Side-chain changes in a nanobody modelled against an adrenodoxin-like protein

The target was an adrenodoxin-like protein, with this sequence: MKEVTLHFFDKDSNKITVQATVGLSILEIARKFHIPIEGACEGALACSTCHIILEQETYAKLSKPSSEEDDMLDLAFGLTSTSRLGCQVIVTPELNNAIIKLPRCTRNMLI

The starting nanobody, numbered sequentially along its chain, was: QVQLQESGGGLVQPGGSLRLSCAASGTNVGSFLFGWYRQAPGKERELVASITHAGEPYYAESVEGRFTISRDNVKNTLYLQMNSLKPEDTAMYYCRDYMHDSWGQGTQVTVSS

Co-folded model of the target and the binder:
Amino acid sequence: MKEVTLHFFDKDSNKITVQATVGLSILEIARKFHIPIEGACEGALACSTCHIILEQETYAKLSKPSSEEDDMLDLAFGLTSTSRLGCQVIVTPELNNAIIKLPRCTRNMLI
Amino acid sequence: QVQLQESGGGLVQPGGSLRLSCAASGTNVGSFLFGWYRQAPGKERELVASITHAGEPYYAESVEGRFTISRDNVKNTLYLQMNSLKPEDTAMYYCRDYMHDSWGQGTQVTVSS
């Protein structure tokens, strides 16, 4: 079974480096290593669905999101041009040394 | 409200074939990542195969070349064609919708002479 190295930056910019099993989703890897991926954003559907931010080079290697994934991402706080849902991204050998950023949530504009 | 219902399991001799089905409701097999997992007695659940919304499959090494994941978007059904079955393929097989973190109830596959 093949593993790759992934570098997560959590919502507080702490770097967490893990050995990720090829074939698992990014969400599964985050759960396995207790990386806080769910519930990072207030009340938005995307917070419950594992919004991640990738580097452009990494993003370009993936299949484009479905229109349904895009619709869910459009509701996310902190959406970028390289955002994906981590439950939809499978770890492959091409992702070795990929950087995965978790979005931040802020309540400053709500109250 | 996602429901996944597996079928097609059974008893088969080594070298035989089975086709598993997973009927989905409350979700769309053409829109999200779906997968098949299996769990043998006393072992952890393991990924067997997955398929992206674009139709790109991934297979565990232990089944590559023998199993084929596919889907029918009209019937909203996920499939696993299992050929050249071996005793080590004996397990409960589960369908998974990754978007909704939902699992079916499982279908038993037993490969025995």

All structures and outcomes here were computed, and none was confirmed by experiment.

The first variant carried L33S in the binder's CDR1 loop, where leucine had rested against target Q88 and I90 and formed a backbone hydrogen bond to Q88. Its predicted binding was weaker than that of the starting design, which was retained. No reliable pose emerged, but a polar hydroxyl may have been a poor neighbour for the hydrocarbon side chain of I90.

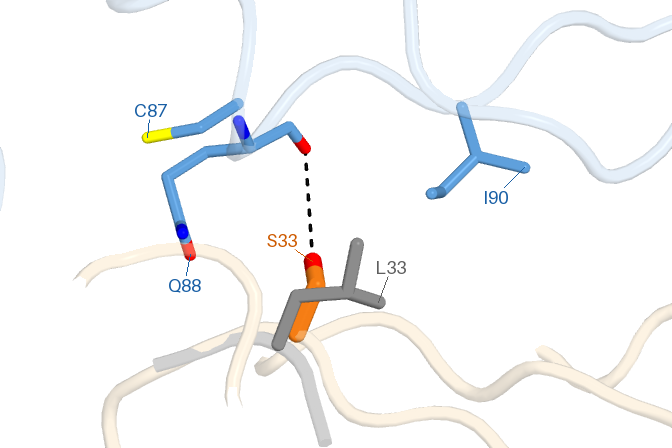
L33S is shown with the old side chain gray, the new one orange, and target C87, Q88 and I90 blue. These views use one predicted model apiece and draw its polar contacts as dashes; some don't hold up in repeat predictions, and the text doesn't count them.

F32G and L33F together replaced that leucine and the adjacent phenylalanine, which had lain against target E68, M72 and Q88. Modelled with the target, this variant seemed a far weaker binder and could not be placed with confidence. Losing a ring at position 32, loosening the loop with glycine or crowding position 33 could each have contributed.

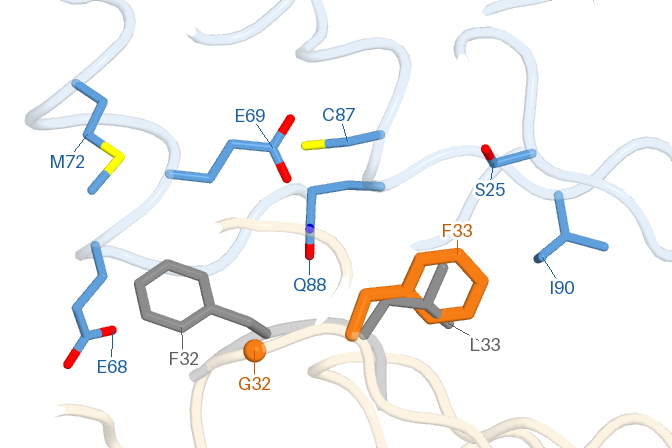
F32G and L33F are laid onto the earlier pose beside target E68, M72, Q88 and I90.

In CDR3, D101R reversed the charge of an aspartate that had formed a salt bridge with target R31. The predicted effect on binding was about neutral, and the mutation was not kept. The arginine leaned on target L27 and paired with target E38, so its long side chain apparently made up for one lost salt bridge by reaching another partner.

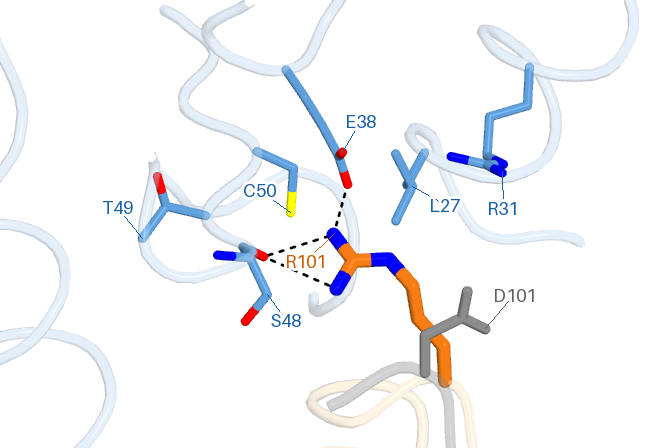
D101R appears with target L27, R31 and E38.

S50L and E56T both lay in CDR2, where the serine had grazed target I90 and the glutamate had hydrogen-bonded to target S63. The variant showed much poorer predicted binding and gave no dependable pose. Leucine may have needed more room than was available, or threonine may have fallen short of S63.

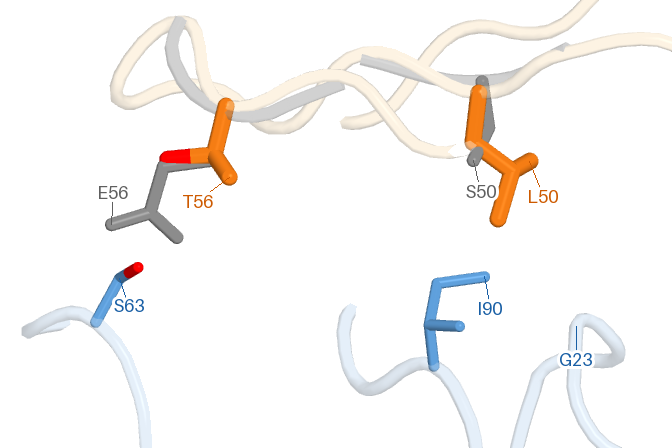
S50L and E56T are laid onto the earlier pose near target G23, S63 and I90.

S31T was paired with Y58T. Binder S31 had sat against target E68 and hydrogen-bonded to it, with a further bond from its backbone to target S66, while binder Y58 had touched target V22. This variant was predicted to bind far less strongly than the starting design, still the best so far. Its contacts were uncertain, leaving both the added branch at position 31 and the polar replacement at 58 as possible causes.

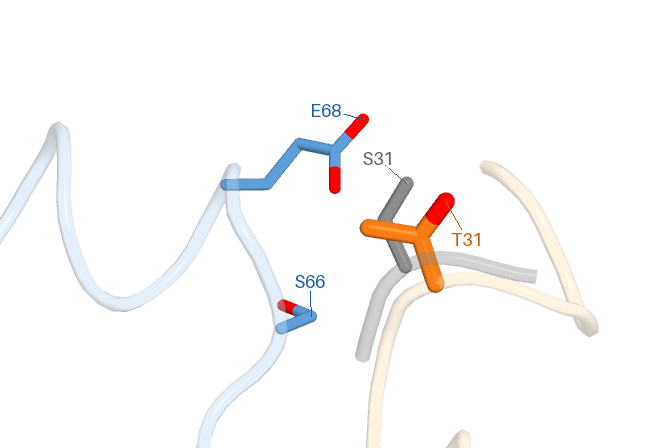
S31T is shown beside target S66 and E68.

S31A and E56D shortened the two side chains that had hydrogen-bonded to target E68 and S63, respectively. Together they strengthened predicted binding, and the variant became the best design so far. A31 lost the hydrogen bond to E68 but still lay against it and kept the backbone bond to target S66, while D56 still reached S63. The serine hydroxyl therefore seemed dispensable, and aspartate may have made its bond with less flexibility to give up, although neither mutation was tested alone.

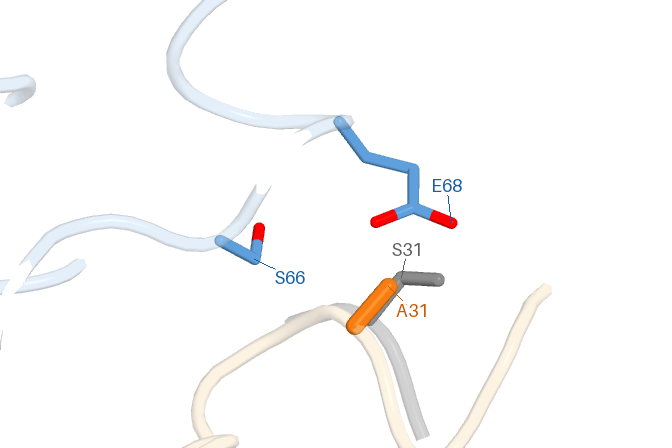
S31A is shown beside target S66 and E68.

On this new background, F32I and D101F replaced the ring lying against target E68, M72 and Q88 and the carboxylate paired with target R31. Computed binding was far weaker than that of the best design so far, with no trustworthy pose. Phenylalanine could offer no substitute salt bridge as arginine had, and branched isoleucine may have fitted poorly where a flat ring had been.

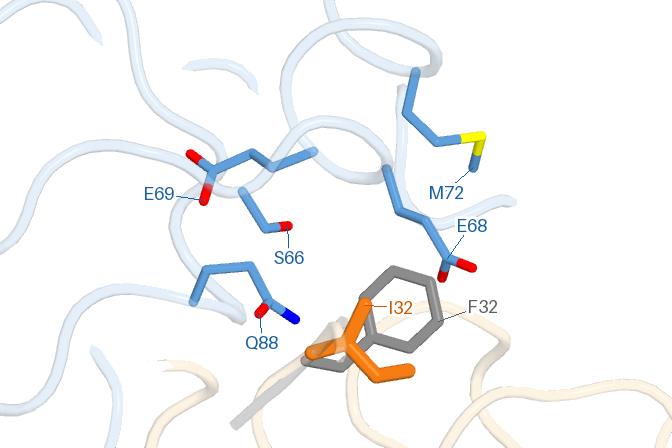
F32I appears with target E68, M72 and Q88.

N28T and H100R changed a CDR1 asparagine that only brushed target E68 and a CDR3 histidine with no consistent target contact. In the modelled complex the variant seemed a weaker binder, and it was set aside. T28 made no lasting contact, and R100 just reached target L45. These small differences did not explain the loss.

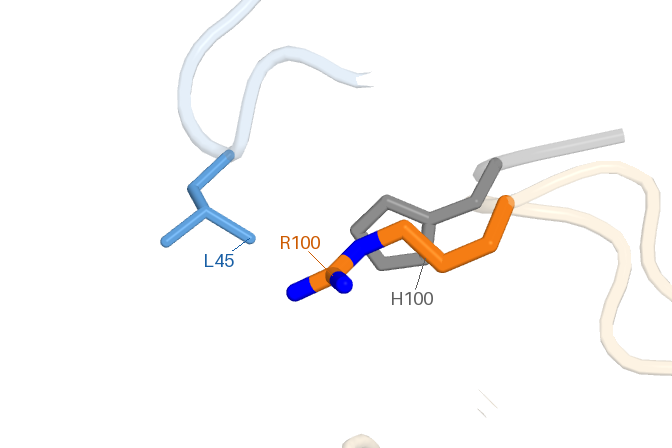
H100R is shown with target L45.

L33W put tryptophan in place of the leucine beside target Q88 and I90. The predicted effect on binding was strongly unfavorable, and leucine stayed. No pose was reliable, but the rigid indole was probably too large for a position where the binder's backbone came close enough to hydrogen-bond to Q88.

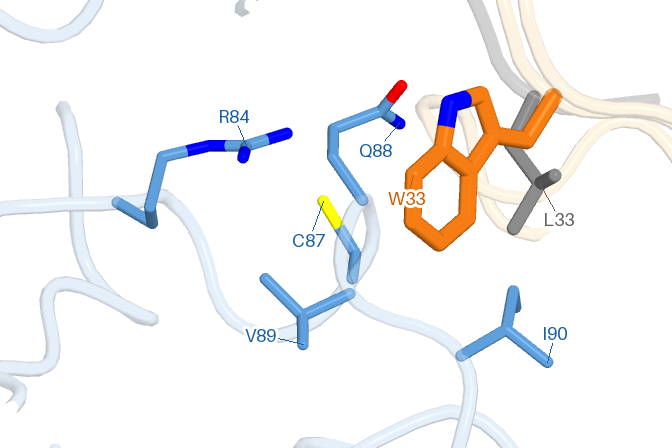
L33W appears among target R84, C87, Q88, V89 and I90.

L33A cut the same leucine, with its contacts to target Q88 and I90, back to a methyl group. The variant showed better predicted binding and became the best design so far, now carrying S31A, L33A and E56D. Alanine kept both the backbone bond and the contact with Q88. Elsewhere, binder Y37 settled against target E28, binder L47 met target L24, and binder S50 gained a hydrogen bond to the backbone of target G23, while binder F32 and Y58 lost touch with target M72 and V22, respectively. A small side chain may have let the whole face seat better, and the contrast with serine suggested that it also needed to be nonpolar.

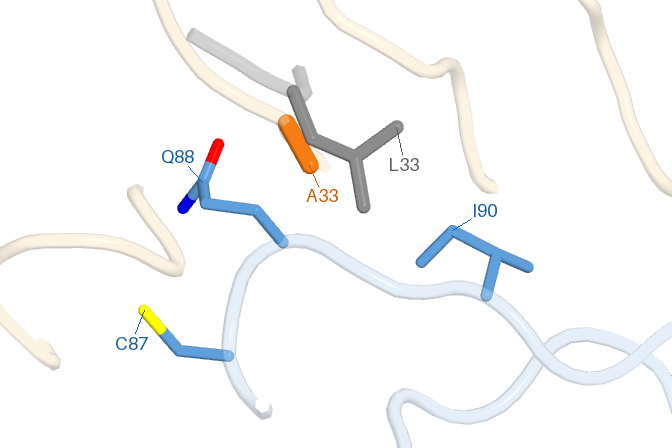
L33A is shown beside target C87, Q88 and I90.

R96I replaced a CDR3 arginine that formed a salt bridge with target E28 while lying near the like charge of target R31. The variant was predicted to bind far less strongly than the best design so far. Isoleucine hardly reached E28. Binder Y37 lost its hydrogen bond and packing with E28 and met target L24 instead, binder M99 parted from target M72, and binder D101 now lay near the similarly negative E28. The arginine had probably organized a polar network around that glutamate, which outweighed any repulsion from R31.

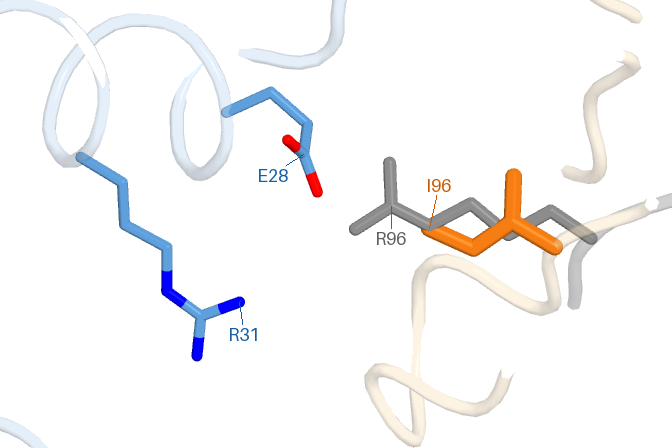
R96I appears with target E28 and R31.

A31K and A33Q put long polar side chains on the two alanines that touched target E68 and Q88 and made backbone bonds to target S66 and Q88. The pair greatly weakened predicted binding. K31 formed a salt bridge with E68, but the pose shifted, both backbone bonds disappeared, and Q33 only skimmed Q88 and I90. Binder Y37 moved from target E28 to G23, and binder F32 left Q88. One new charge pair apparently could not repay the disruption of the close fit.

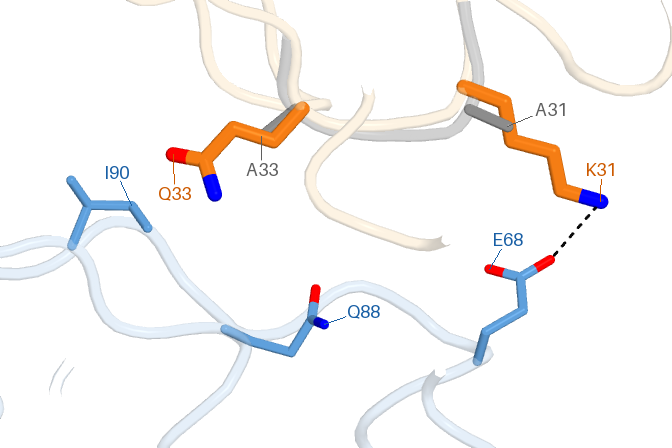
A31K and A33Q are shown near target E68, Q88 and I90, with the old binder laid onto the new pose.

F32E introduced a carboxylate where phenylalanine lay against target E68 and Q88. Predicted binding was far weaker than that of the best design so far, and the binder's placement became uncertain. The likely reasons were the loss of a broad packing surface and repulsion from the acidic target residues E68 and E69.

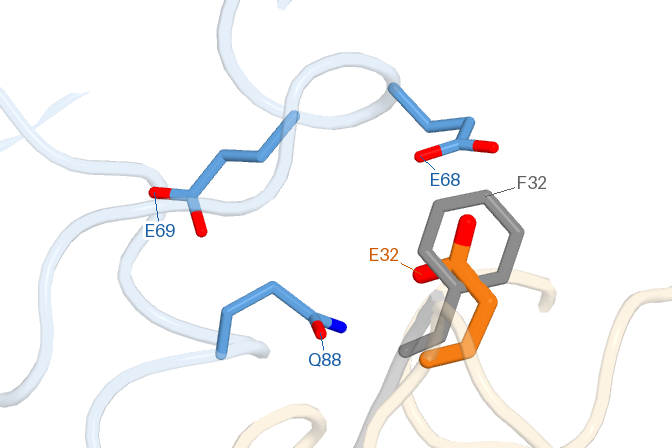
F32E is laid onto the earlier pose beside target E68, E69 and Q88.

S50Y and Y59W changed the serine bonded to the backbone of target G23 and a tyrosine that had no regular target contact. Modelled with the target, the variant seemed a much weaker binder and had no convincing pose. As with S50L, crowding at position 50 was plausible, although each time a second mutation clouded the interpretation.

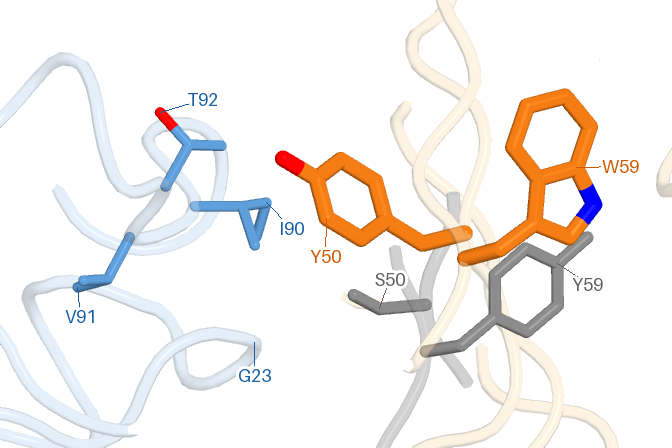
S50Y and Y59W appear with target G23, I90, V91 and T92.

Y59D altered that same tyrosine, while Y98Q replaced a CDR3 ring resting on target S25 and I90. The computed effect on binding was strongly unfavorable, and the best design so far again stood. New contacts could not be assigned. Flexible, polar glutamine may have covered I90 poorly, though the new charge at position 59 could also have mattered.

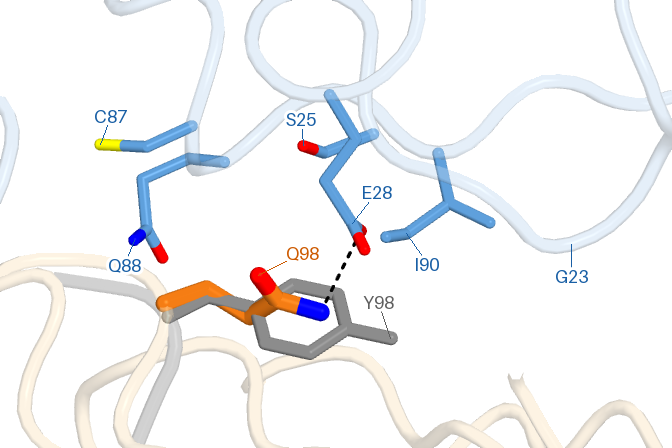
Y98Q is shown near target S25, Q88 and I90.

A31Y and A33T replaced the alanines lying against target E68 and Q88 with an aromatic and a branched polar residue. The variant showed much poorer predicted binding and was not kept. It gave no reliable pose, but either side chain might have hindered the loop's backbone from approaching target S66 and Q88.

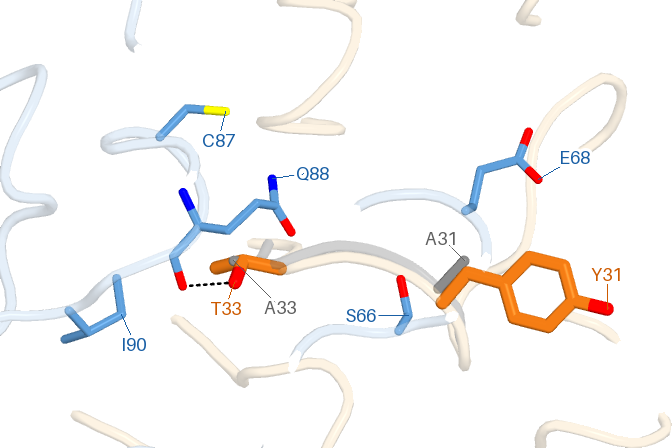
A31Y and A33T appear with target S66, E68, Q88 and I90.

Y58V and Y98F changed two tyrosines, the first now lying against target I90 and T92 and the second against target S25 and I90. The variant was predicted to bind more strongly than the best design so far, and both mutations were kept. V58 touched target V22, G23 and I90, while F98 preserved its ring's contacts without the hydroxyl. Valine may have suited this nonpolar patch better than the similarly shaped but polar threonine tried earlier, although the gain could not be assigned to either mutation alone.

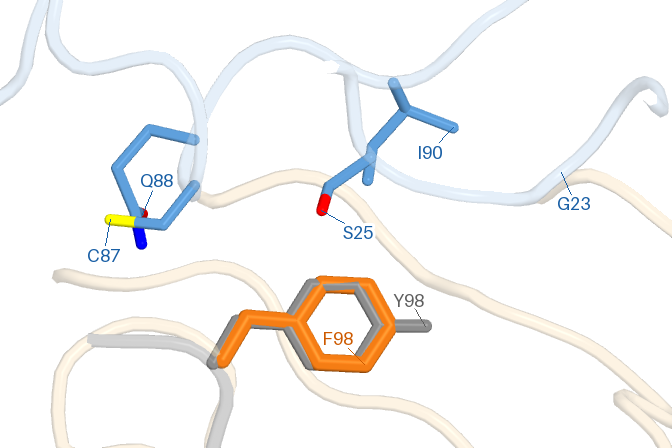
Y98F is shown near target S25, Q88 and I90.

The best design overall carried S31A, L33A, E56D, Y58V and Y98F. Its interface was modelled with confidence, and it was predicted to bind far better than the starting design. Its sequence was: QVQLQESGGGLVQPGGSLRLSCAASGTNVGAFAFGWYRQAPGKERELVASITHAGDPVYAESVEGRFTISRDNVKNTLYLQMNSLKPEDTAMYYCRDFMHDSWGQGTQVTVSS

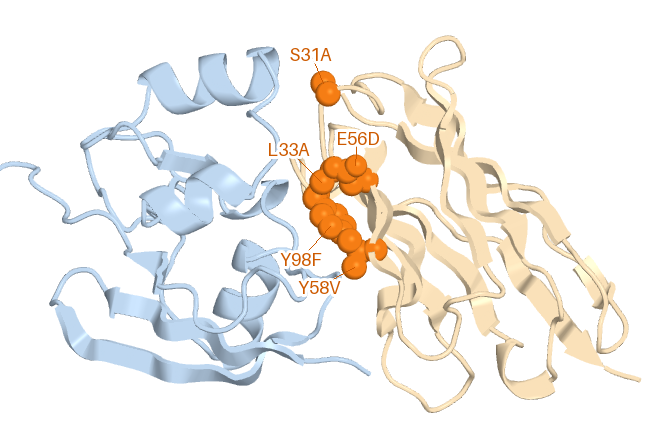
The whole final complex shows the target in pale blue and the binder in pale orange, with side chains that differ from the start as orange spheres.

Taken together, the predictions favored a CDR1 loop able to lay its backbone against target S66 and Q88, with small nonpolar residues at binder positions 31 and 33 flanking an aromatic F32. Around target V22, G23, S25 and I90 they favored hydrophobic cover, supplied by binder V58 and F98, with a small S50 bonding to the backbone of G23. The main polar anchor appeared to be target E28, held by binder R96 and Y37. Binder D56 supplied a hydrogen bond to target S63, and position 101 accepted either aspartate or arginine, each with its own salt-bridge partner. Binder L47, H53 and M99 also lined the interface but were never varied.

The predictions argued most directly against serine or tryptophan at binder position 33, a negative charge at 32 and replacement of R96 with a hydrophobic residue. Less certainly, because the mutations came in pairs, they disfavored larger side chains at 31 and 50 and loss of the ring at 98.